The starting design is a 64-residue minibinder that rests its second and third helices, and the loop between them, against a DsbD domain-containing protein-disulfide reductase from Lutibacter.

Starting binder: NEREKKIRFFRKRLKRIKKKHGDKLTPAQFVALFPEEIKEYGEDQRVNGALTIEEIEIIKEILQ

Target, possibly one domain of the full protein: MFKHIVTVVAFLVATYVVQSQETTIKLDAPNHMNPVSVGAIIIDGDLPGEKTVLIKTDIMNGYHIYAYVPSGEAYINSELGIDVIKGVELVGEWEKSAPQTYPGKNHLLIYKNESTFKHKIQVGKEVTKGTKIKCWIYYQCCDARICFPPKKKEIELTL

In silico complex, binder last:
């Protein structure tokens, strides 16, 4: 008498677990004196000289900055930049976190909490390793009652 | 009443600054370029040029 074998059908799923590349920038916690914490890194691309500048913001709860402000409003759009040098070129456009609508004013878009901003660059062979470049964010931070003057935060990066 | 008096002075200040610098600036540019001129220094120097939402809407109104 043969013992019956219970066959458990194991689904061999080839788990291409694409663990999200955790590009973690360590930021200081924001506070009432500094409600917008900003950091940045450079990420190497697949091809020679190909790099991505990544800016991350962490905004204190109850505060926001503007992603889109239409013409005629007195709020100030956030702006992003990279101060290019000889041999460094910007490639493509900024890739930005999805903004949110501002409650009660649907024509305004804001960033709250964490946001990321990416831009590709091409670094020519003539650029010496260890060369510095700057990226920056220019923004107006507000809460529900007041807006502060616009501020520019610059981060120095090493190529 | 004190609030209304402050708003009236704020409107006068904005009109004077507008006359001084001309009509070519957007409301946002105006706020960005002249924060100390738009708002008088308060006792808390750490937050110079902070504007209430009401003051921002007045800037938009005057400069439209």

Every structure and binding outcome here comes from computation, with nothing measured.

The binder mainly engages two target loops. On one side, its P27, A28, V31, I56 and I59 nestle against target G72 through I76. Binder K60 forms a salt bridge with target E73, while binder E57 pairs with target K105 and hydrogen-bonds to target Y75, despite lying near the negative E73. On the other side, the backbones of binder L51 and I53 hydrogen-bond to those of target C147 and R145, and binder V47 and A50 lean on target F148. Each variant makes swaps in the current lead, the best binder so far.

Should R46→E + L51→V be considered a downgrade from the starting design? Yes, it is a predicted downgrade. Binder R46 rests against target M33, whereas glutamate finds no lasting partner. V51 keeps the backbone bond to target C147. Either the lost arginine contact or the smaller side chain at 51 could be responsible.

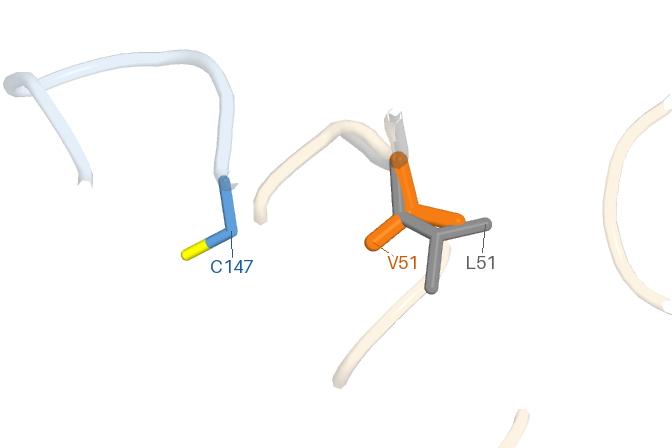
L51→V beside target C147, with the old side chain in gray, the new one in orange and the target in blue. Throughout, dashed lines are the polar contacts of just the one model drawn; the text counts only contacts that most of the models share.

How does P27→L + P35→V + L51→Y + I56→F alter the way the binder recognizes the target? Predicted recognition worsens sharply, and no reliable bound arrangement emerges. In the lead, P27 and I56 both sit against target A74. Larger side chains may crowd that spot, though the four swaps cannot be judged separately.

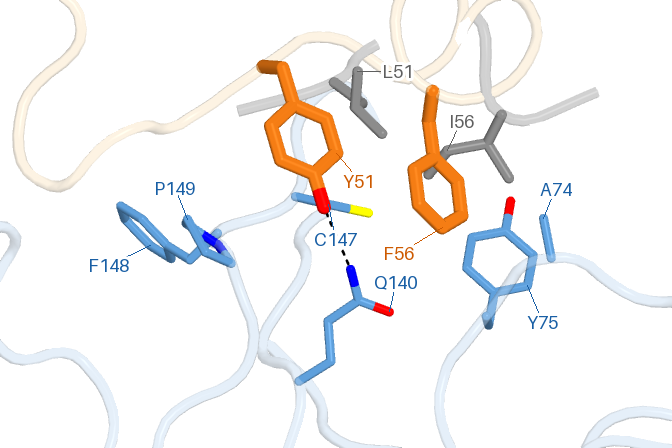
L51→Y and I56→F, with target residues including A74, Y75 and C147.

Is P27→Q + V31→Y + L51→W + I56→F enhancing, neutral or detrimental for affinity? Strongly detrimental, by prediction. The binder's position becomes uncertain, so there are no new contacts to trust. The lead uses compact V31 against target I76, and I56 against target A74 and Y75. Several added aromatic rings may be more than this surface can accommodate.

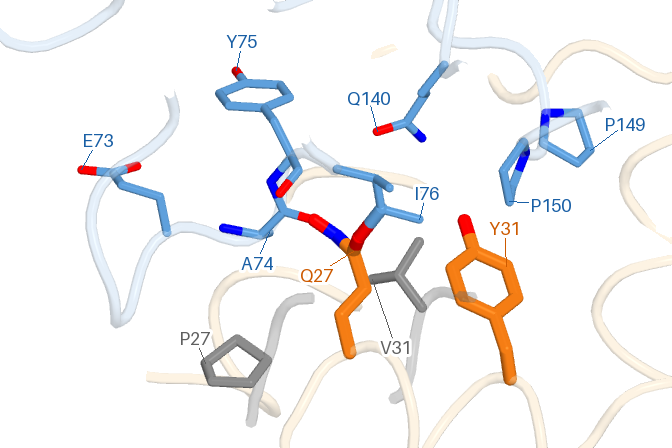
P27→Q and V31→Y, with target residues including E73 through I76.

Is A32→H + I53→L + I56→M + K60→E a step down from the current lead? Yes, a large predicted step down, with no convincing fit. Reversing the charge at binder position 60 would turn attraction to target E73 into repulsion. That is a plausible cause, but the isoleucines touching target R145, A74 and Y75 also change shape.

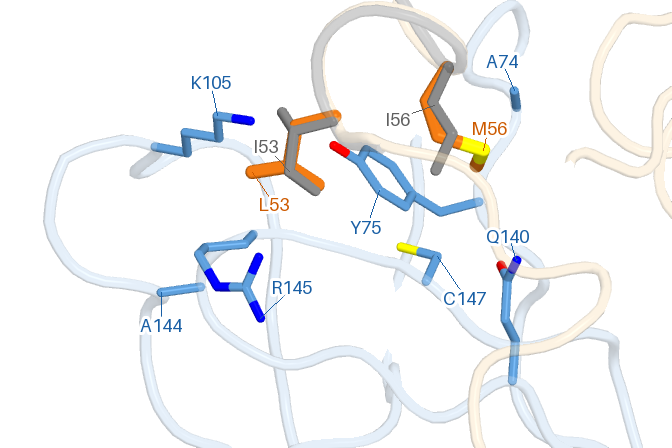
I53→L and I56→M, with target A74, Y75, R145 and their neighbors.

What does L51→M + E57→R do to recognition? It becomes much worse in the model, which cannot place the binder with confidence. Binder E57 normally engages target Y75 and K105, and arginine would bring a positive charge toward that lysine. Methionine could in principle keep the backbone bond at 51, making charge reversal the likelier culprit.

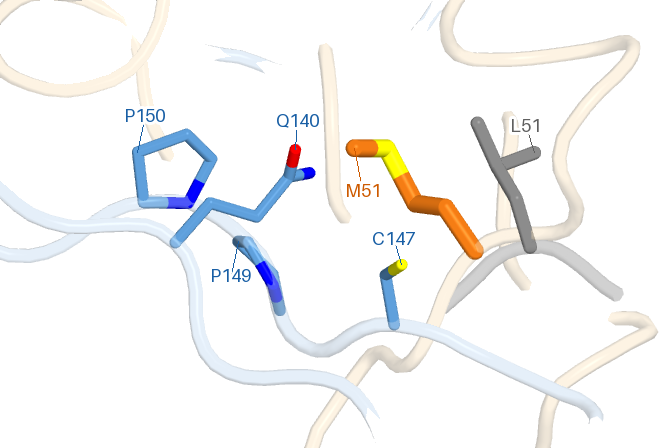
L51→M, with target Q140, C147, P149 and P150.

How should we classify the effect of A32→L + T52→N + I53→F + E57→Y on affinity? It is predicted to be very detrimental, leaving the binding arrangement unresolved. Binder A32 and T52 only graze the target, but I53 lies against target R145 and E57 pairs with target K105. Aromatic replacements may disturb that fit, and tyrosine lacks the charge for the salt bridge.

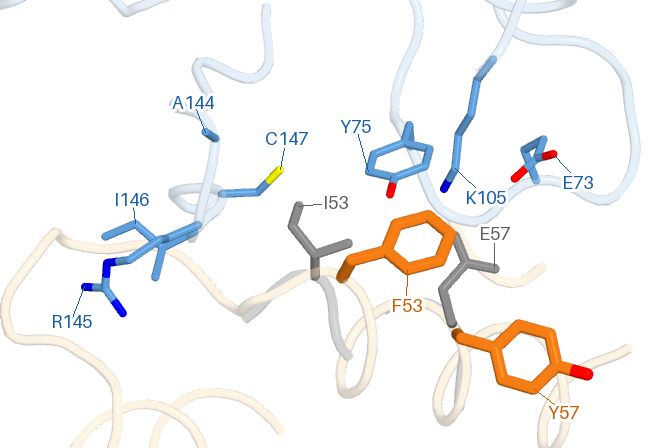
I53→F and E57→Y overlaid on the earlier design's pose, near target Y75, K105 and R145.

Does A50→G count as a downgrade? Yes, the prediction puts it below the lead. Alanine's methyl group sits against target F148, while glycine only brushes that loop. Binder V31 gains contact with target A74, but this does not compensate. Even a small nonpolar contact seems useful here, and glycine may also loosen the binder's loop.

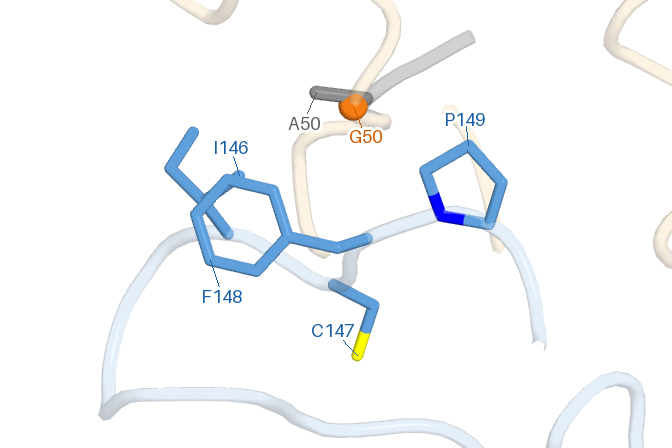
A50→G, with target I146 through P149.

How does recognition respond to P27→A + Q45→F + N48→S + G49→Q? It is expected to suffer badly, and no dependable complex appears. The proline ring that meets target G72 and A74 is gone. The three binder loop positions have little or no target contact in the lead, so any harm there may come through loop shape, particularly from replacing glycine.

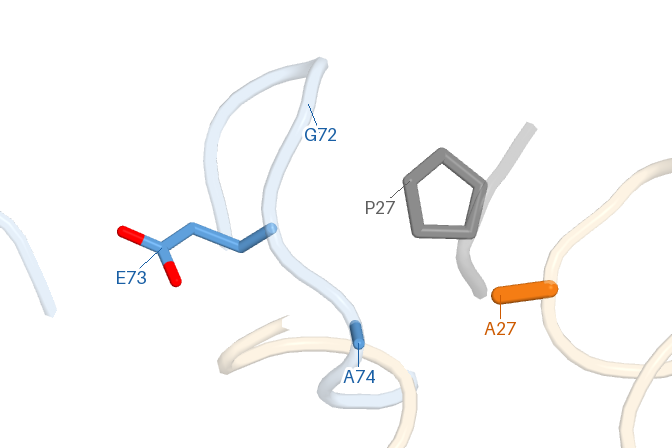
P27→A overlaid on the earlier design's pose, beside target G72, E73 and A74.

Does P27→F + R46→Q + T52→M + I53→E enhance affinity, leave it alone or reduce it? Predicted affinity falls steeply, with no clear placement for the binder. Glutamate at 53 might look like a partner for target R145, but the lead engages that residue through packing and a backbone bond. Losing isoleucine's nonpolar surface could hurt, as could the bulk at 27.

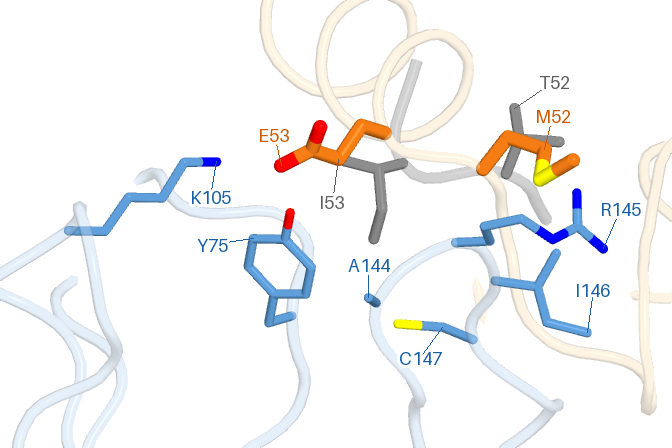
I53→E and T52→M overlaid on the earlier design's pose, near target A144 through C147.

Should L51→F be considered a downgrade from the current lead? No, it is a predicted upgrade and becomes the new lead. The backbone bond to target C147 stays, while contacts shift elsewhere. Binder V31, N48 and A50 gain packing against target A74, F148 and I146, respectively. Binder A28 and V47 lose theirs, and E57 loses its hydrogen bond to target Y75. The ring has no steady target contact of its own, so it may help by adjusting how the binder sits.

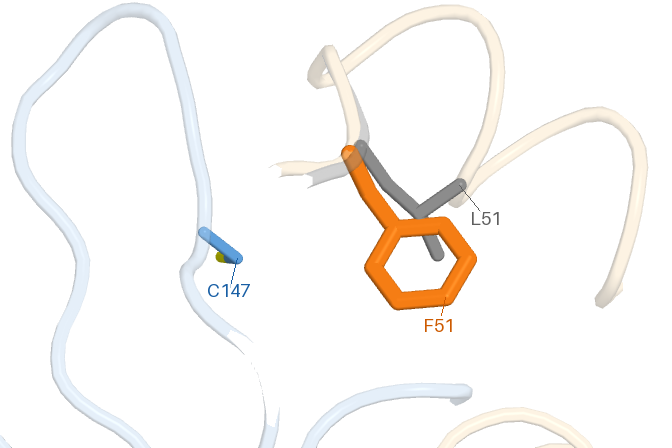
L51→F beside target C147.

How does P27→E + G49→I + I56→Y + K60→Y change recognition? Modelled recognition deteriorates greatly, and the binder has no trustworthy position. Tyrosine cannot reproduce K60's salt bridge to target E73, and glutamate at 27 adds negative charge near the same target loop. Crowding at 49 or 56 may contribute too.

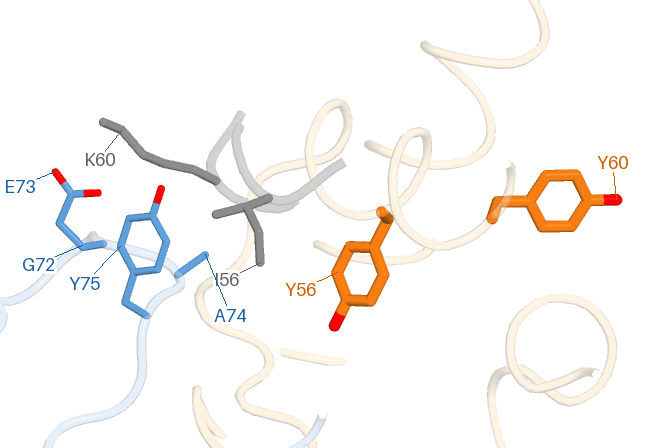
K60→Y and I56→Y overlaid on the earlier design's pose, with target G72 through Y75.

Is A28→S + K60→R enhancing, neutral or detrimental? It enhances predicted affinity, and both swaps join F51 in the lead. Where alanine made only glancing contact, S28 hydrogen-bonds to the backbone of target E73 and Y75. R60 still touches target E73 but lacks the salt bridge. Binder E57 regains its bond to target Y75, while N48 slips off target F148. Serine looks the likelier contributor, since a small hydroxyl suits exposed loop backbone, but it is not tested alone.

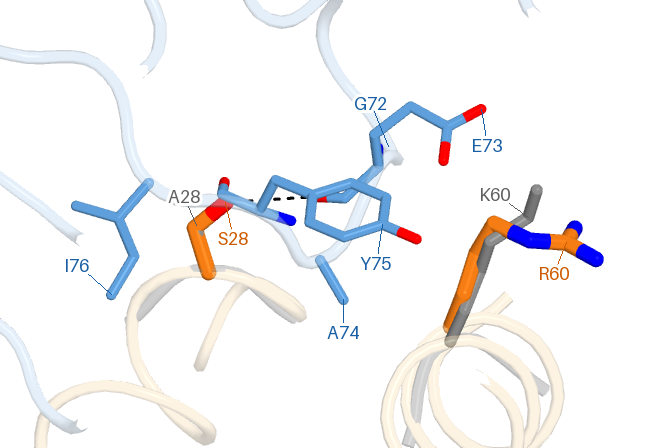
A28→S and K60→R, with target G72 through I76.

Would F34→L + P35→F + K39→E + R60→K be a step backward? No, it is a computed step forward, and all four swaps are kept. In the preceding lead, P35 touches target P149; phenylalanine spreads across target F148, P149 and P150, whose rings suit an aromatic partner. K60 restores the salt bridge to target E73. Binder S28 takes over from V31 against target I76, and N48 returns to target F148. Positions 34 and 39 have no steady target contact before or after. The broader packing and restored charge pair may share the credit.

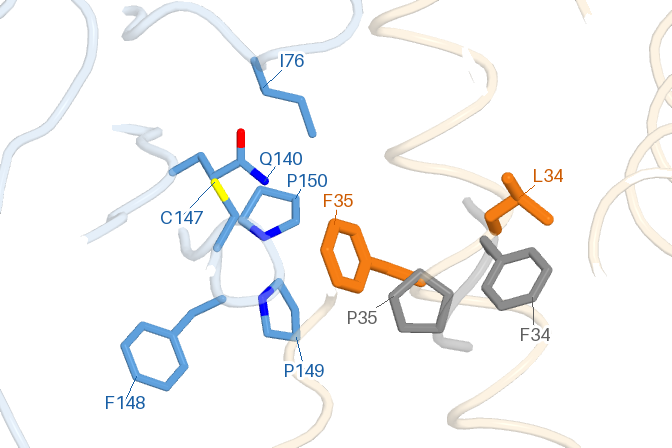
P35→F and F34→L, with target residues including F148, P149 and P150.

What happens to recognition with S28→N + I56→L? It is predicted to worsen greatly. Asparagine loses serine's bonds to the target backbone and merely skims the loop, suggesting that length matters as well as polarity. L56 keeps contact with target Y75 but trades target A74 for C147. Binder I53 now touches Y75, while E57 loses its bond to that tyrosine. Either swap could be unsettling this side of the interface.

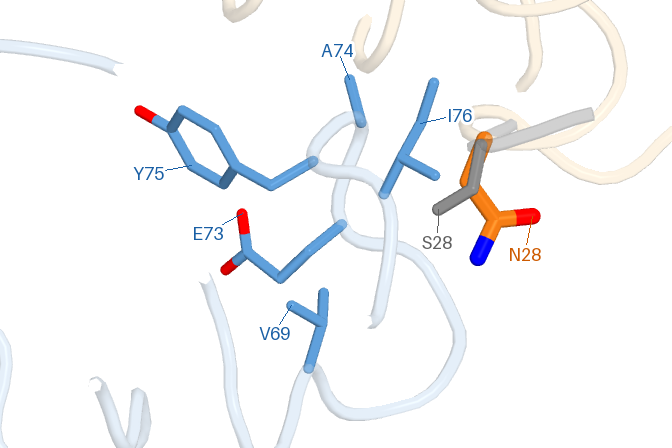
S28→N, with target V69 and E73 through I76.

Is F35→W helpful, neutral or harmful for affinity? Harmful, according to the prediction, so F35 stays. Tryptophan keeps the contacts with target F148, P149 and P150 and also reaches target I76, Q140 and C147. The contacts do not explain the decline, but they do show that touching more of the target need not improve a design.

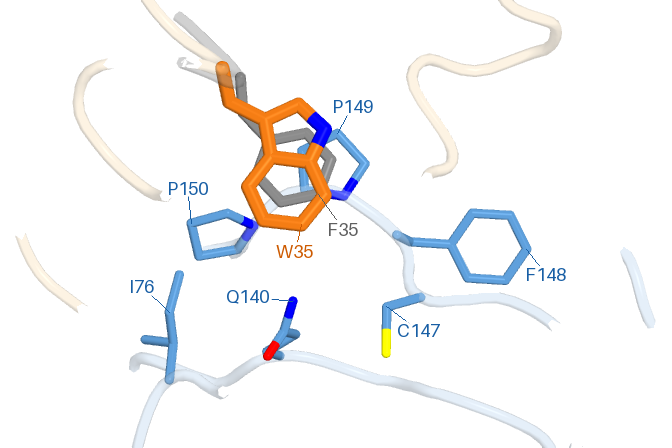
F35→W, with target I76, Q140 and C147 through P150.

Is G49→I + A50→M + E57→A + K60→R a downgrade from the current lead? Yes, a large one in the prediction. A57 gives up both the salt bridge to target K105 and the hydrogen bond to target Y75, which may outweigh any relief from repulsion by target E73. M50 and R60 retain their predecessors' contacts, and I49 remains peripheral. Binder I53 gains contact with target Y75 and N48 leaves target F148, so a shift in the binder's loop may also matter.

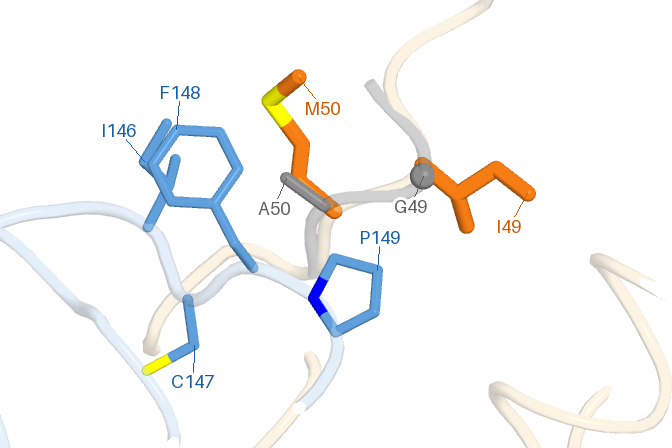
A50→M and G49→I, with target I146 through P149.

The best design overall carries A28→S + F34→L + P35→F + K39→E + L51→F, with lysine back at 60. It is predicted to be far better than the start, and its interface is modelled with confidence.

Its sequence: NEREKKIRFFRKRLKRIKKKHGDKLTPSQFVALLFEEIEEYGEDQRVNGAFTIEEIEIIKEILQ

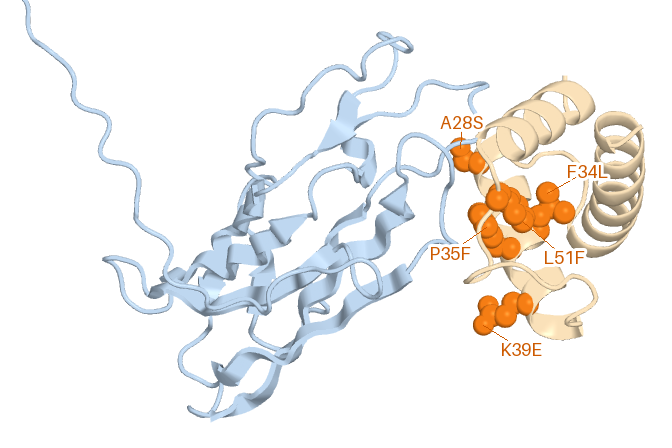
The final complex, with the target in pale blue, the binder in pale orange and side chains that differ from the start as orange spheres.

Along target G72 through I76, the predictions favor compact side chains: binder P27, V31 and I56 for packing, and serine at 28 for hydrogen bonds to the backbone. They also favor matched charges, with binder E57 facing target K105 and a positive residue at 60 facing target E73. Lysine makes that salt bridge more consistently than arginine.

Along target R145 through P150, they favor keeping the backbone bonds from binder positions 51 and 53, with phenylalanine at 51 and isoleucine at 53. Binder N48 and A50 rest against target F148, and phenylalanine at 35 covers that ring and the adjoining prolines.

The clearest things to avoid are glycine at 50 and tryptophan at 35, each unfavorable on its own. Replacing P27, I53 or I56, lengthening S28, and removing or reversing the charges at 57 and 60 also accompany much poorer predictions, although that evidence comes only from combined swaps.